# Reading a Nanobody Interface, One Mutant at a Time

The target is System killer suppression protein, a bacterial protein; the sequence shown may be only one domain of it. The binder is a nanobody, a single antibody domain that usually grips its target with three loops, CDR1, CDR2 and CDR3.

Target: MDINFATQKLTKIFNSEKLLRKEYGSENVRIIIRRMMVLRAAPTLEDVSHRPPERRHELKRARKGKFTVDLKQPYRLIFKPNHKPLPKKDDGGIDIKRVTAITILGVEDYH

Starting nanobody: QVQLVESGGGLVQPGRSLRLSCAASGYDFEDHLDAWYRQAPGKQRELVASIFSDDIIKYADSVKGRFTISRDNGKNTVYLQMNSLKPEDTAVYYCNVGWNIYWGQGTQVTVSS

Computed backbone of the complex, before any changes:
Amino acid sequence: MDINFATQKLTKIFNSEKLLRKEYGSENVRIIIRRMMVLRAAPTLEDVSHRPPERRHELKRARKGKFTVDLKQPYRLIFKPNHKPLPKKDDGGIDIKRVTAITILGVEDYH
Amino acid sequence: QVQLVESGGGLVQPGRSLRLSCAASGYDFEDHLDAWYRQAPGKQRELVASIFSDDIIKYADSVKGRFTISRDNGKNTVYLQMNSLKPEDTAVYYCNVGWNIYWGQGTQVTVSS
């Protein structure tokens, strides 16, 4: 999938191993790179596994329409589809078979 | 002032090999994400291969087992070894560094009998 970043700050951090390590810790750096390479190599969001290690899933409630893949617990990489209009199924849900571009929103700690 | 220069493209017959090179200036390749993309006429640019380290490498399914990405940090150069070339591999090949930040000008690869 095509990948961009929500901010210039995120772009700088994700394009520097030193800044990634400083921001998210050494163990997460290689995992972040592995997840990002999976996301970029996948043709669509459906091709990103909902099983370990990625555990791709959609967030709920106010954050519906955003997606995560697992990093080292409790951290997750958060992103959203980058389409206008968003590809939708007949039920109004996001059609992940047609998501081919994403925006990285950051790394979050879920407790 | 990052500059990326691709080389090694050309016209070859099916089943032959080519080696692409991407030389960087003003950028340190060590521990950076490097990638090769390609774009055929009338098609979208597609990821071919990417490398972060010797053990973190990804390939497009269409090139697995035929193409090998590598880099020489001493020369600030990333390579794409393309074996068993097919007509479907005909495209302009682009070097990319980072997550879509720096791009080369492209090198033409044509596979035709």
């Amino acid at each position: 999938m095509d990948i961009n970043f929500a901010t210039q700050k995120l772009t700088k951090i994700f394009n520097s191993e030193k800044l990634l390590r400083k921001e998210y810790g050494s163990e997460n750096v290689r995992i972040i790179i592995r997840r990002m390479m999976v996301l970029r190599a996948a043709p669509t969001l459906e091709d990103v596994s909902h099983r370990p290690p990625e555990r791709r899933h959609e967030l709920k409630r106010a954050r519906k329409g955003k997606f995560t893949v697992d990093l080292k617990q409790p951290y997750r990489l958060i992103f959203k589809p980058n389409h206008k209009p968003l590809p939708k199924k007949d039920d109004g849900g996001i059609d992940i078979k047609r998501v081919t571009a994403i925006t990285i929103l950051g790394v979050e700690d879920y407790h | 002032q990052v500059q990326l220069v691709e080389s090694g493209g050309g016209l070859v017959q099916p089943g032959r090999s080519l080696r692409l090179s991407c030389a960087a200036s003003g950028y340190d390749f060590e521990d950076h994400l490097d990638a090769w993309y390609r774009q055929a006429p009338g098609k979208q640019r597609e990821l071919v291969a990417s490398i972060f380290s010797d053990d973190i490498i990804k390939y497009a399914d269409s090139v697995k087992g035929r193409f090998t990405i590598s880099r020489d940090n001493g020369k600030n150069t990333v390579y794409l070894q393309m074996n068993s070339l097919k007509p479907e591999d005909t495209a302009v090949y682009y070097c990319n560094v980072g997550w879509n930040i720096y791009w080369g000008q492209g090198t033409q690869v044509t596979v035709s009998s």

Every structure and binding effect described here was computed, not measured in a laboratory. Residues are numbered sequentially along each chain.

## The site

The nanobody sat mainly on target helices, where greasy residues (Phe14, Ile33, Met36, Met37) lie among charged ones (Glu17, Lys18, Arg30, Arg34, Arg40). In CDR3, binder Trp99 packed against many of these, including Phe14, Met37 and Arg40, while Asn96 hydrogen-bonded to Arg40. In CDR2, Phe52 packed on Glu17 and Ile33, Asp55 formed a salt bridge with Arg30, and Ile56 covered Arg34 and Met37. In CDR1, Leu33 packed on Met37, and Asp31 lay against Glu17, an acid facing an acid.

Each mutant below was built on the incumbent, the best design so far, and compared with it.

## 1. Ser50 to Phe, Gly98 to Pro

Scoring Ser50 to Phe with Gly98 to Pro suggested far poorer predicted binding to the target, so the starting design remained the incumbent. Ser50, in CDR2, had only grazed target Met37 and Arg40, while Gly98, in CDR3, had made a backbone hydrogen bond to Arg40. The model could not place the mutant reliably, so no new contacts can be read. Phe is much bulkier than Ser, and Pro more rigid than Gly; either may have disturbed the fit.

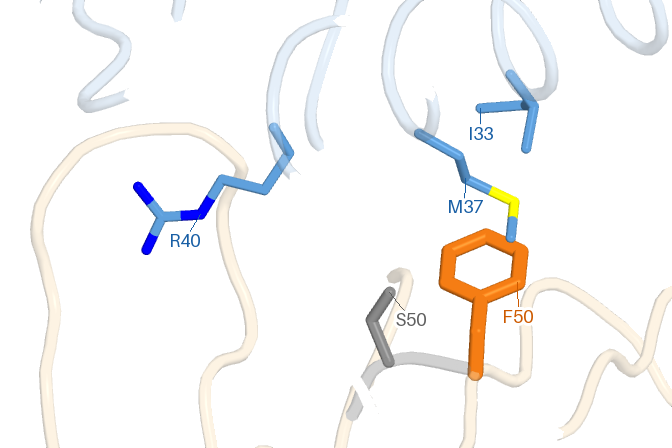
Ser50 to Phe in CDR2, with the old side chain in gray, the new one in orange, and target residues Ile33, Met37 and Arg40 in blue. In every panel, a dashed line is a polar contact in that particular model; the text counts only contacts that most of the models share.

## 2. Leu33 to Tyr, Phe52 to Leu

The paired Leu33 to Tyr and Phe52 to Leu mutations were predicted to compromise affinity severely, and the incumbent stood. Leu33 (CDR1) had packed on target Met37, and Phe52 (CDR2) on Glu17 and Ile33. No trustworthy placement emerged for the mutant. One residue grew and gained a polar group while the other lost its aromatic ring, and the pair cannot show which change mattered more.

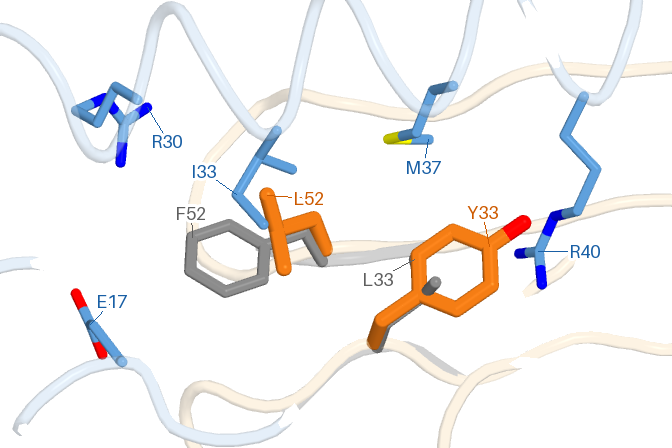
Phe52 to Leu and Leu33 to Tyr, laid onto the earlier design's pose, near target residues Glu17, Arg30, Ile33, Met37 and Arg40.

## 3. Phe52 to Gln, Ile56 to Leu, Asn96 to Ser

Engagement of the target by the variant carrying Phe52 to Gln, Ile56 to Leu and Asn96 to Ser was predicted to wane drastically. The incumbent was kept. Phe52 had supplied greasy packing on target Glu17 and Ile33, Ile56 had covered Arg34 and Met37, and Asn96 (CDR3) had hydrogen-bonded to Arg40. The mutant's pose was too uncertain to interpret. Swapping Phe for polar Gln plausibly hurt, but the three mutations were not separated.

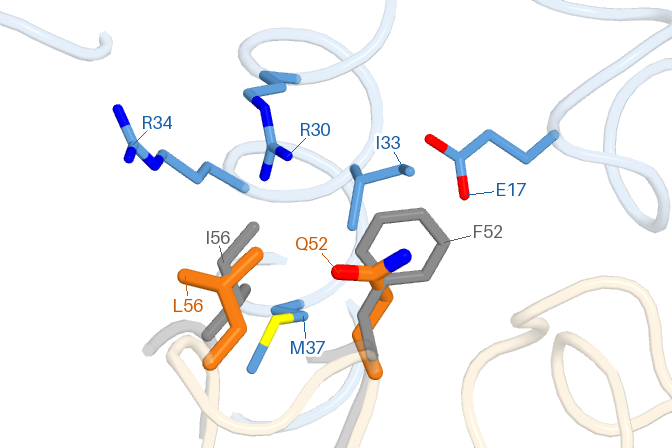
Phe52 to Gln and Ile56 to Leu in CDR2, beside target residues Glu17, Arg30, Ile33, Arg34 and Met37.

## 4. Glu30 to Asp, Ile56 to Leu

The modeled complex suggested that Glu30 to Asp with Ile56 to Leu, versus the incumbent, tightened predicted binding to the target. Both mutations were carried forward. Glu30 (CDR1) had no steady target contact; Asp30 came lightly near Glu17 and Lys18. Leu56 kept the packing of Ile56 on Arg34 and Met37, as expected for two greasy side chains of equal size. The contacts barely changed, so they do not account for the gain.

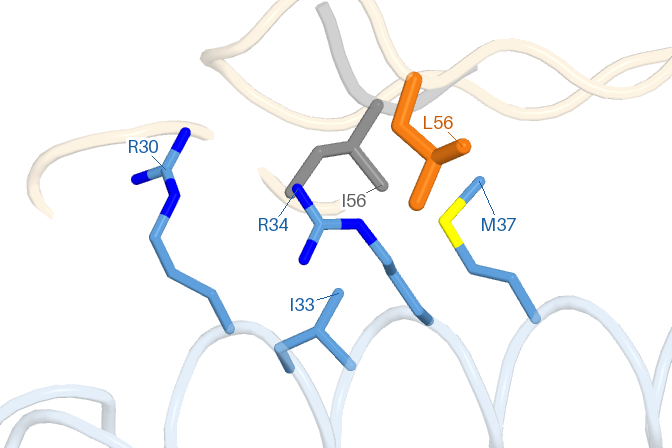
Ile56 to Leu in CDR2, beside target residues Arg30, Ile33, Arg34 and Met37.

## 5. Phe29 to Trp, Ser50 to Asn

Scoring Phe29 to Trp with Ser50 to Asn suggested poorer predicted binding to the target, and the incumbent held. Phe29 (CDR1) had packed on target Asn15 and Ser16; Trp29 kept only Asn15. Asn50, meanwhile, packed on Met37 and hydrogen-bonded to Arg40, more than Ser50 had managed. An added hydrogen bond evidently did not guarantee a better prediction. The larger Trp may have fitted less well, though the pair leaves this open.

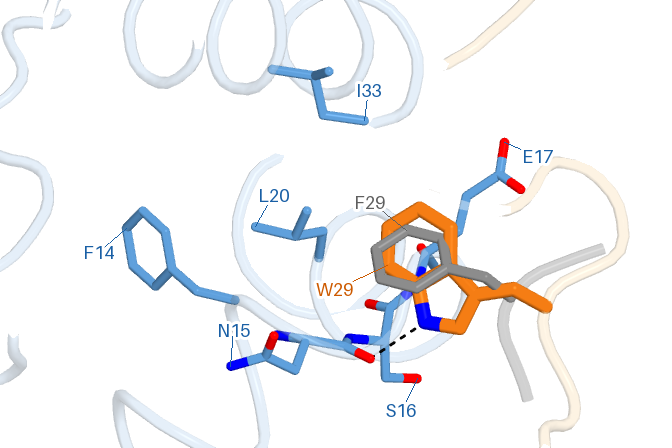
Phe29 to Trp in CDR1, beside target residues Phe14, Asn15, Ser16, Glu17, Leu20 and Ile33.

## 6. Phe29 to Asp, Ile57 to Thr, Lys58 to Tyr

The combined Phe29 to Asp, Ile57 to Thr and Lys58 to Tyr mutations were predicted to boost affinity for the target, and all three joined the incumbent. Asp29 only grazed Ser16 and Glu17, where Phe29 had packed on Asn15 and Ser16. Thr57 (CDR2) lightly touched Met37, which Ile57 had not steadily done. Tyr58 (CDR2) packed on Ala41, whereas Lys58 had also covered Met37. Elsewhere, Leu33 gained packing on Arg40 while Trp99 lost Asn15. Making the binder more negative may have suited a site rich in arginine, but no single mutation can take the credit.

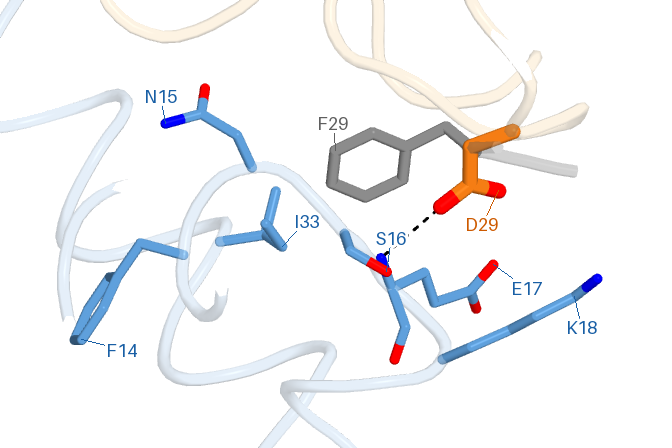
Phe29 to Asp in CDR1, beside target residues Phe14, Asn15, Ser16, Glu17, Lys18 and Ile33.

## 7. Leu33 to Val

Engagement of the target by the Leu33 to Val variant was predicted to intensify, and Val33 was carried forward. Leu33 had packed on target Met37 and Arg40, whereas the smaller Val33 merely grazed Arg40. Nearby, Asp30 gained packing on Lys18, a pairing of opposite charges. That may have helped, but the direct contacts at position 33 became fewer and do not explain the improvement.

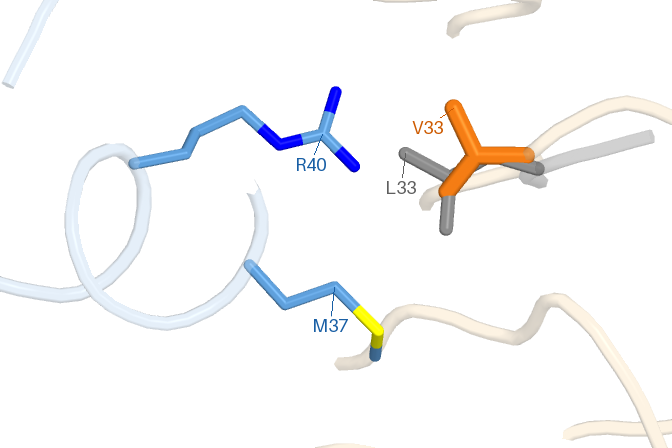
Leu33 to Val in CDR1, beside target residues Met37 and Arg40.

## 8. Ala35 to Glu, Leu56 to Tyr

The modeled complex suggested that Ala35 to Glu with Leu56 to Tyr, versus the incumbent, greatly loosened predicted binding to the target. The incumbent was unchanged. Glu35 (CDR1) formed a salt bridge with Arg40, which Ala35 had only grazed. Tyr56, however, packed on Glu17 instead of Ile33, Arg34 and Met37. The whole pose shifted, and Phe52 lost its packing on Glu17. Replacing greasy Leu with larger, more polar Tyr may have cost more than the salt bridge returned.

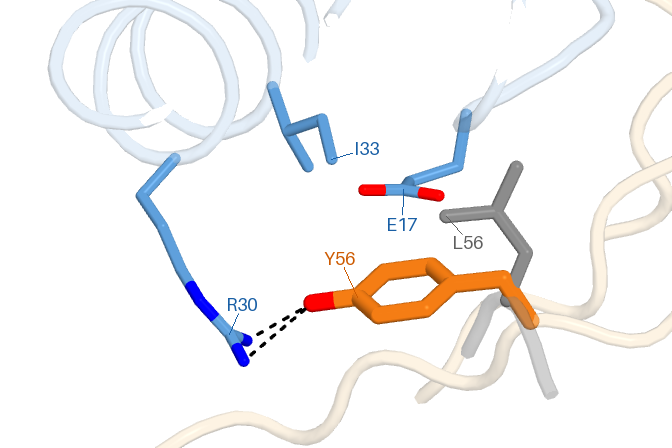
Leu56 to Tyr in CDR2, with the old binder laid onto the new pose, near target residues Glu17, Arg30 and Ile33.

## 9. Phe52 to Trp, Tyr58 to Phe

Scoring Phe52 to Trp with Tyr58 to Phe suggested essentially unchanged predicted binding to the target, so neither was adopted. Trp52 packed on Glu17 and Ile33 just as Phe52 had, and Phe58 stayed on Ala41 as Tyr58 had. Asp30 also gained a hydrogen bond to the backbone of Lys18. Both swaps kept an aromatic ring in place, which probably explains the small effect.

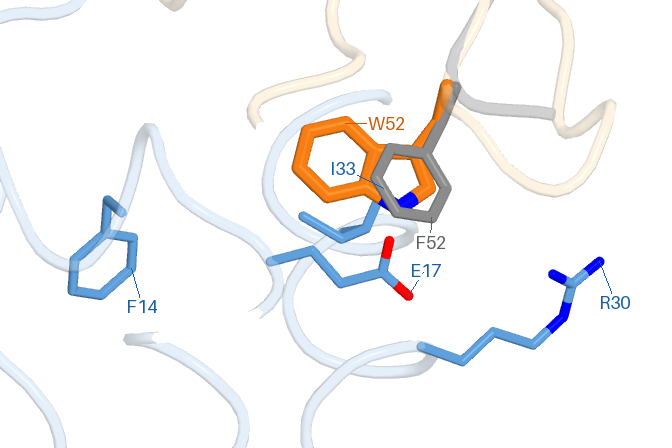
Phe52 to Trp in CDR2, beside target residues Phe14, Glu17, Arg30 and Ile33.

## 10. Asp31 to Thr

The Asp31 to Thr mutation was predicted to spare affinity for the target, leaving it about level, and the incumbent kept Asp31. In CDR1, Asp31 had packed on Glu17 despite their matching negative charges. Uncharged Thr31 removed that clash of charge but also gave up the packing, only brushing Asn15. The two effects may have cancelled.

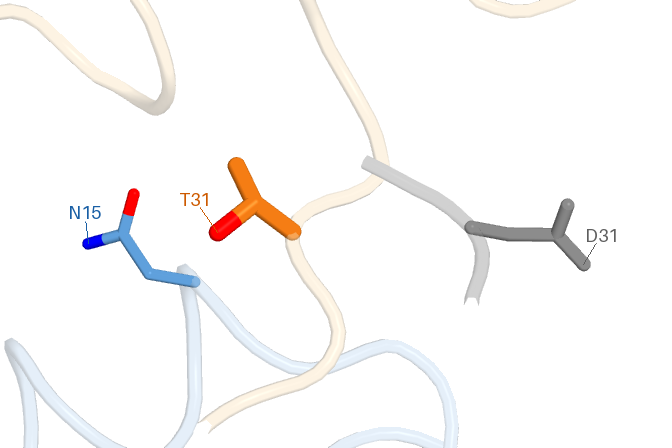
Asp31 to Thr in CDR1, with the old binder laid onto the new pose, near target residue Asn15.

## 11. Asn100 to Thr

Engagement of the target by the Asn100 to Thr variant was predicted to wane, and the incumbent stayed in place. The Asn100 side chain, in CDR3, had hydrogen-bonded to the backbone of target Ile3; Thr100 only grazed Thr11. Trp99 regained packing on Asn15, but Asp31 lost its packing on Glu17 and Ile101 lost Asn15. The smaller Thr probably could not replace the lost hydrogen bond.

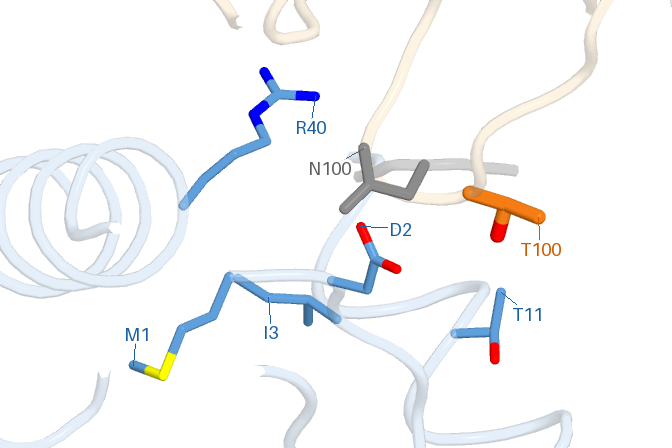
Asn100 to Thr in CDR3, beside target residues Met1, Asp2, Ile3, Thr11 and Arg40.

## 12. Phe52 to Asp

The modeled complex suggested that Phe52 to Asp, versus the incumbent, loosened predicted binding to the target very strongly. Phe52 was retained. It had packed on Ile33 and Glu17, and the mutant's own placement could not be trusted. Here the mutation stood alone: a greasy ring gave way to a negative charge in a spot beside greasy Ile33 and negative Glu17, a plausible reason for the collapse.

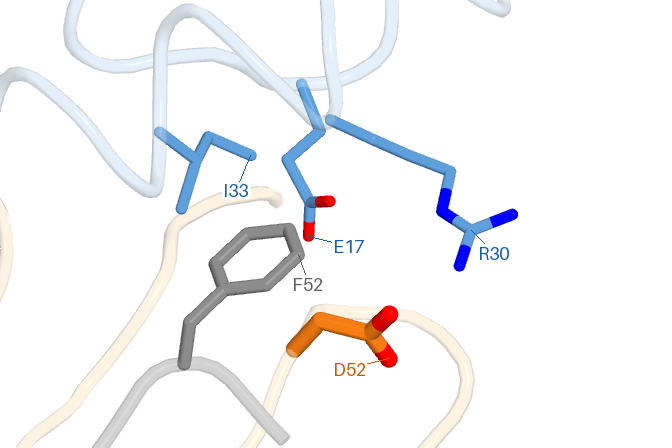
Phe52 to Asp in CDR2, beside target residues Glu17, Arg30 and Ile33.

## 13. Asp31 to Arg, Thr57 to Asn

Scoring Asp31 to Arg with Thr57 to Asn suggested better predicted binding to the target, and both mutations were carried forward. Arg31 kept the packing on Glu17, replaced like charges with a salt bridge, and added a backbone-to-backbone hydrogen bond. Asn57 grazed Met37 much as Thr57 had. Asp30 also gained a hydrogen bond to the backbone of Lys18. Opposite charges at position 31 offer a likely reason, though Asn57 was not tested separately.

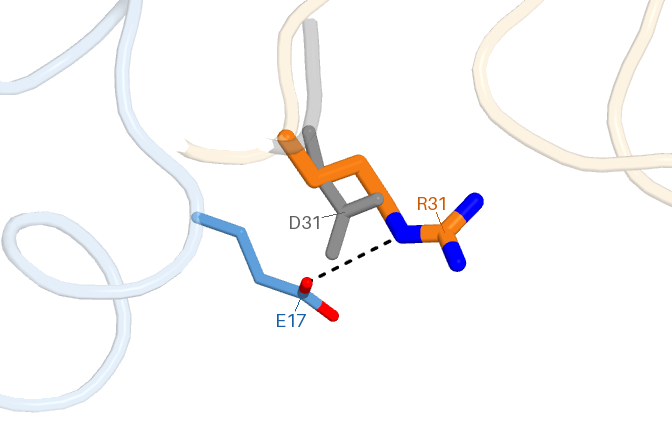
Asp31 to Arg in CDR1, beside target residue Glu17.

## 14. Val33 to Asp, Ser53 to Asn, Tyr58 to Leu

The trio Val33 to Asp, Ser53 to Asn and Tyr58 to Leu was predicted to compromise affinity severely, and the incumbent survived. Asp33 formed a salt bridge with Arg40, where Val33 had only light contacts. Yet Asn53 (CDR2) lost the hydrogen bond Ser53 had made to Arg30, and merely grazed Glu17. Leu58 packed on Met37 as well as Ala41. In CDR1, Asp30 lost its hydrogen bond to the Lys18 backbone, and Arg31 its backbone link to Glu17. These losses may have outweighed the new salt bridge.

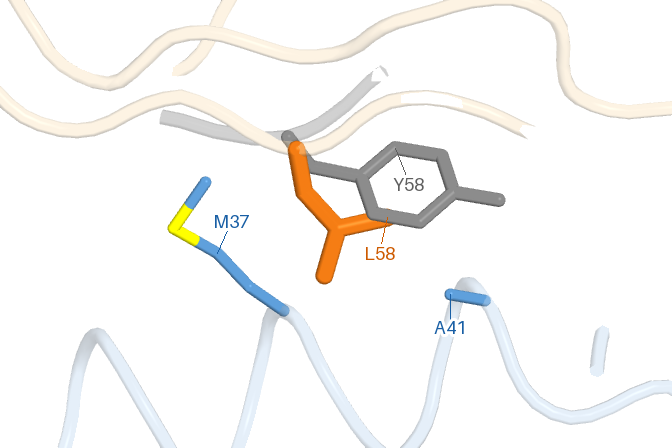
Tyr58 to Leu in CDR2, beside target residues Met37 and Ala41.

## 15. Phe52 to His

Engagement of the target by the Phe52 to His variant was predicted to wane, so Phe52 stayed. His52 still packed on Ile33 but exchanged Glu17 for Met37. Binder His32 gained a hydrogen bond to the backbone of Phe14, while Arg31 lost its packing and backbone link to Glu17. His is aromatic but more polar than Phe, which may make it a weaker partner for this greasy patch.

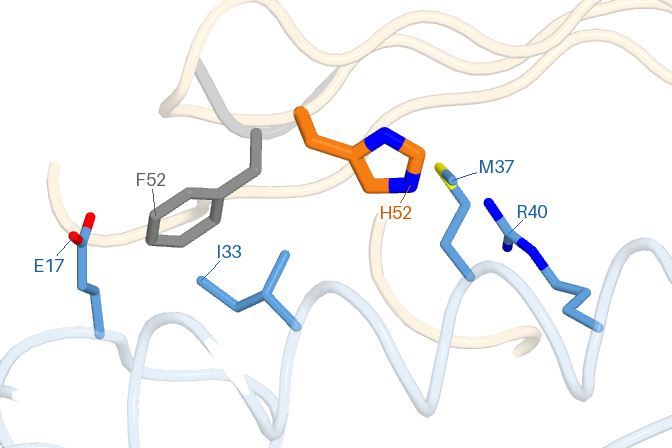
Phe52 to His in CDR2, beside target residues Glu17, Ile33, Met37 and Arg40.

## 16. Val33 to Leu

The modeled complex suggested that Val33 to Leu, versus the incumbent, loosened predicted binding to the target by a wide margin, and Val33 was kept. Val33 had grazed Asn15, Met37 and Arg40; Leu33 grazed only Arg40. This restored the original residue in a changed background, and the result agreed in direction with the earlier gain from Leu to Val. Such light contacts do not explain so large a drop.

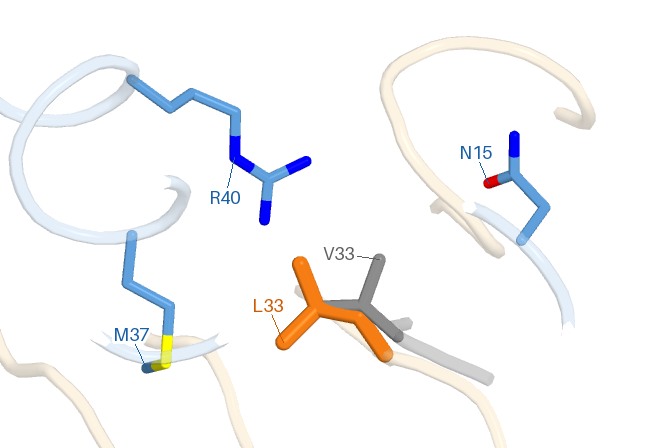
Val33 to Leu in CDR1, beside target residues Asn15, Met37 and Arg40.

## The best design

The best design was the incumbent from the Asp31 to Arg and Thr57 to Asn mutant. Relative to the start it carried Asp29, Asp30, Arg31, Val33, Leu56, Asn57 and Tyr58, and it was predicted to bind far better.

Final nanobody: QVQLVESGGGLVQPGRSLRLSCAASGYDDDRHVDAWYRQAPGKQRELVASIFSDDLNYYADSVKGRFTISRDNGKNTVYLQMNSLKPEDTAVYYCNVGWNIYWGQGTQVTVSS

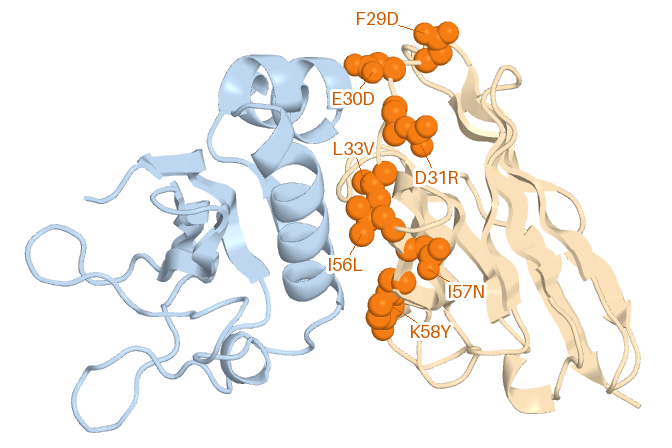
The whole final complex, with the target in pale blue, the binder in pale orange, and the side chains that differ from the start as orange spheres.

## What this target wants from a binder

The predictions favor a large, greasy aromatic at position 52, against target Ile33 and Glu17: Phe served well and Trp about equally, in a paired test, while His was worse and Asp far worse. At position 31 they favor a positive charge facing Glu17, although Arg arrived with a second mutation. Position 33 favored Val over Leu in both directions, for reasons the contacts leave unclear.

At position 56, Leu suited the surface formed by Ile33, Arg34 and Met37, and Tyr appeared in a much poorer mutant, but neither was tested alone. Position 58 accepted Tyr or Phe against Ala41, again only in combinations. In CDR3, Asn100 earned its place through its hydrogen bond to Ile3. Trp99, never mutated, formed the broadest contact, so keeping it seems prudent, as does keeping Asp55, with its salt bridge to Arg30.

The predictions advise against placing acid at position 52, and against trusting a new polar contact by itself: mutants that gained a hydrogen bond or salt bridge to Arg40 still fared worse when other changes came with it.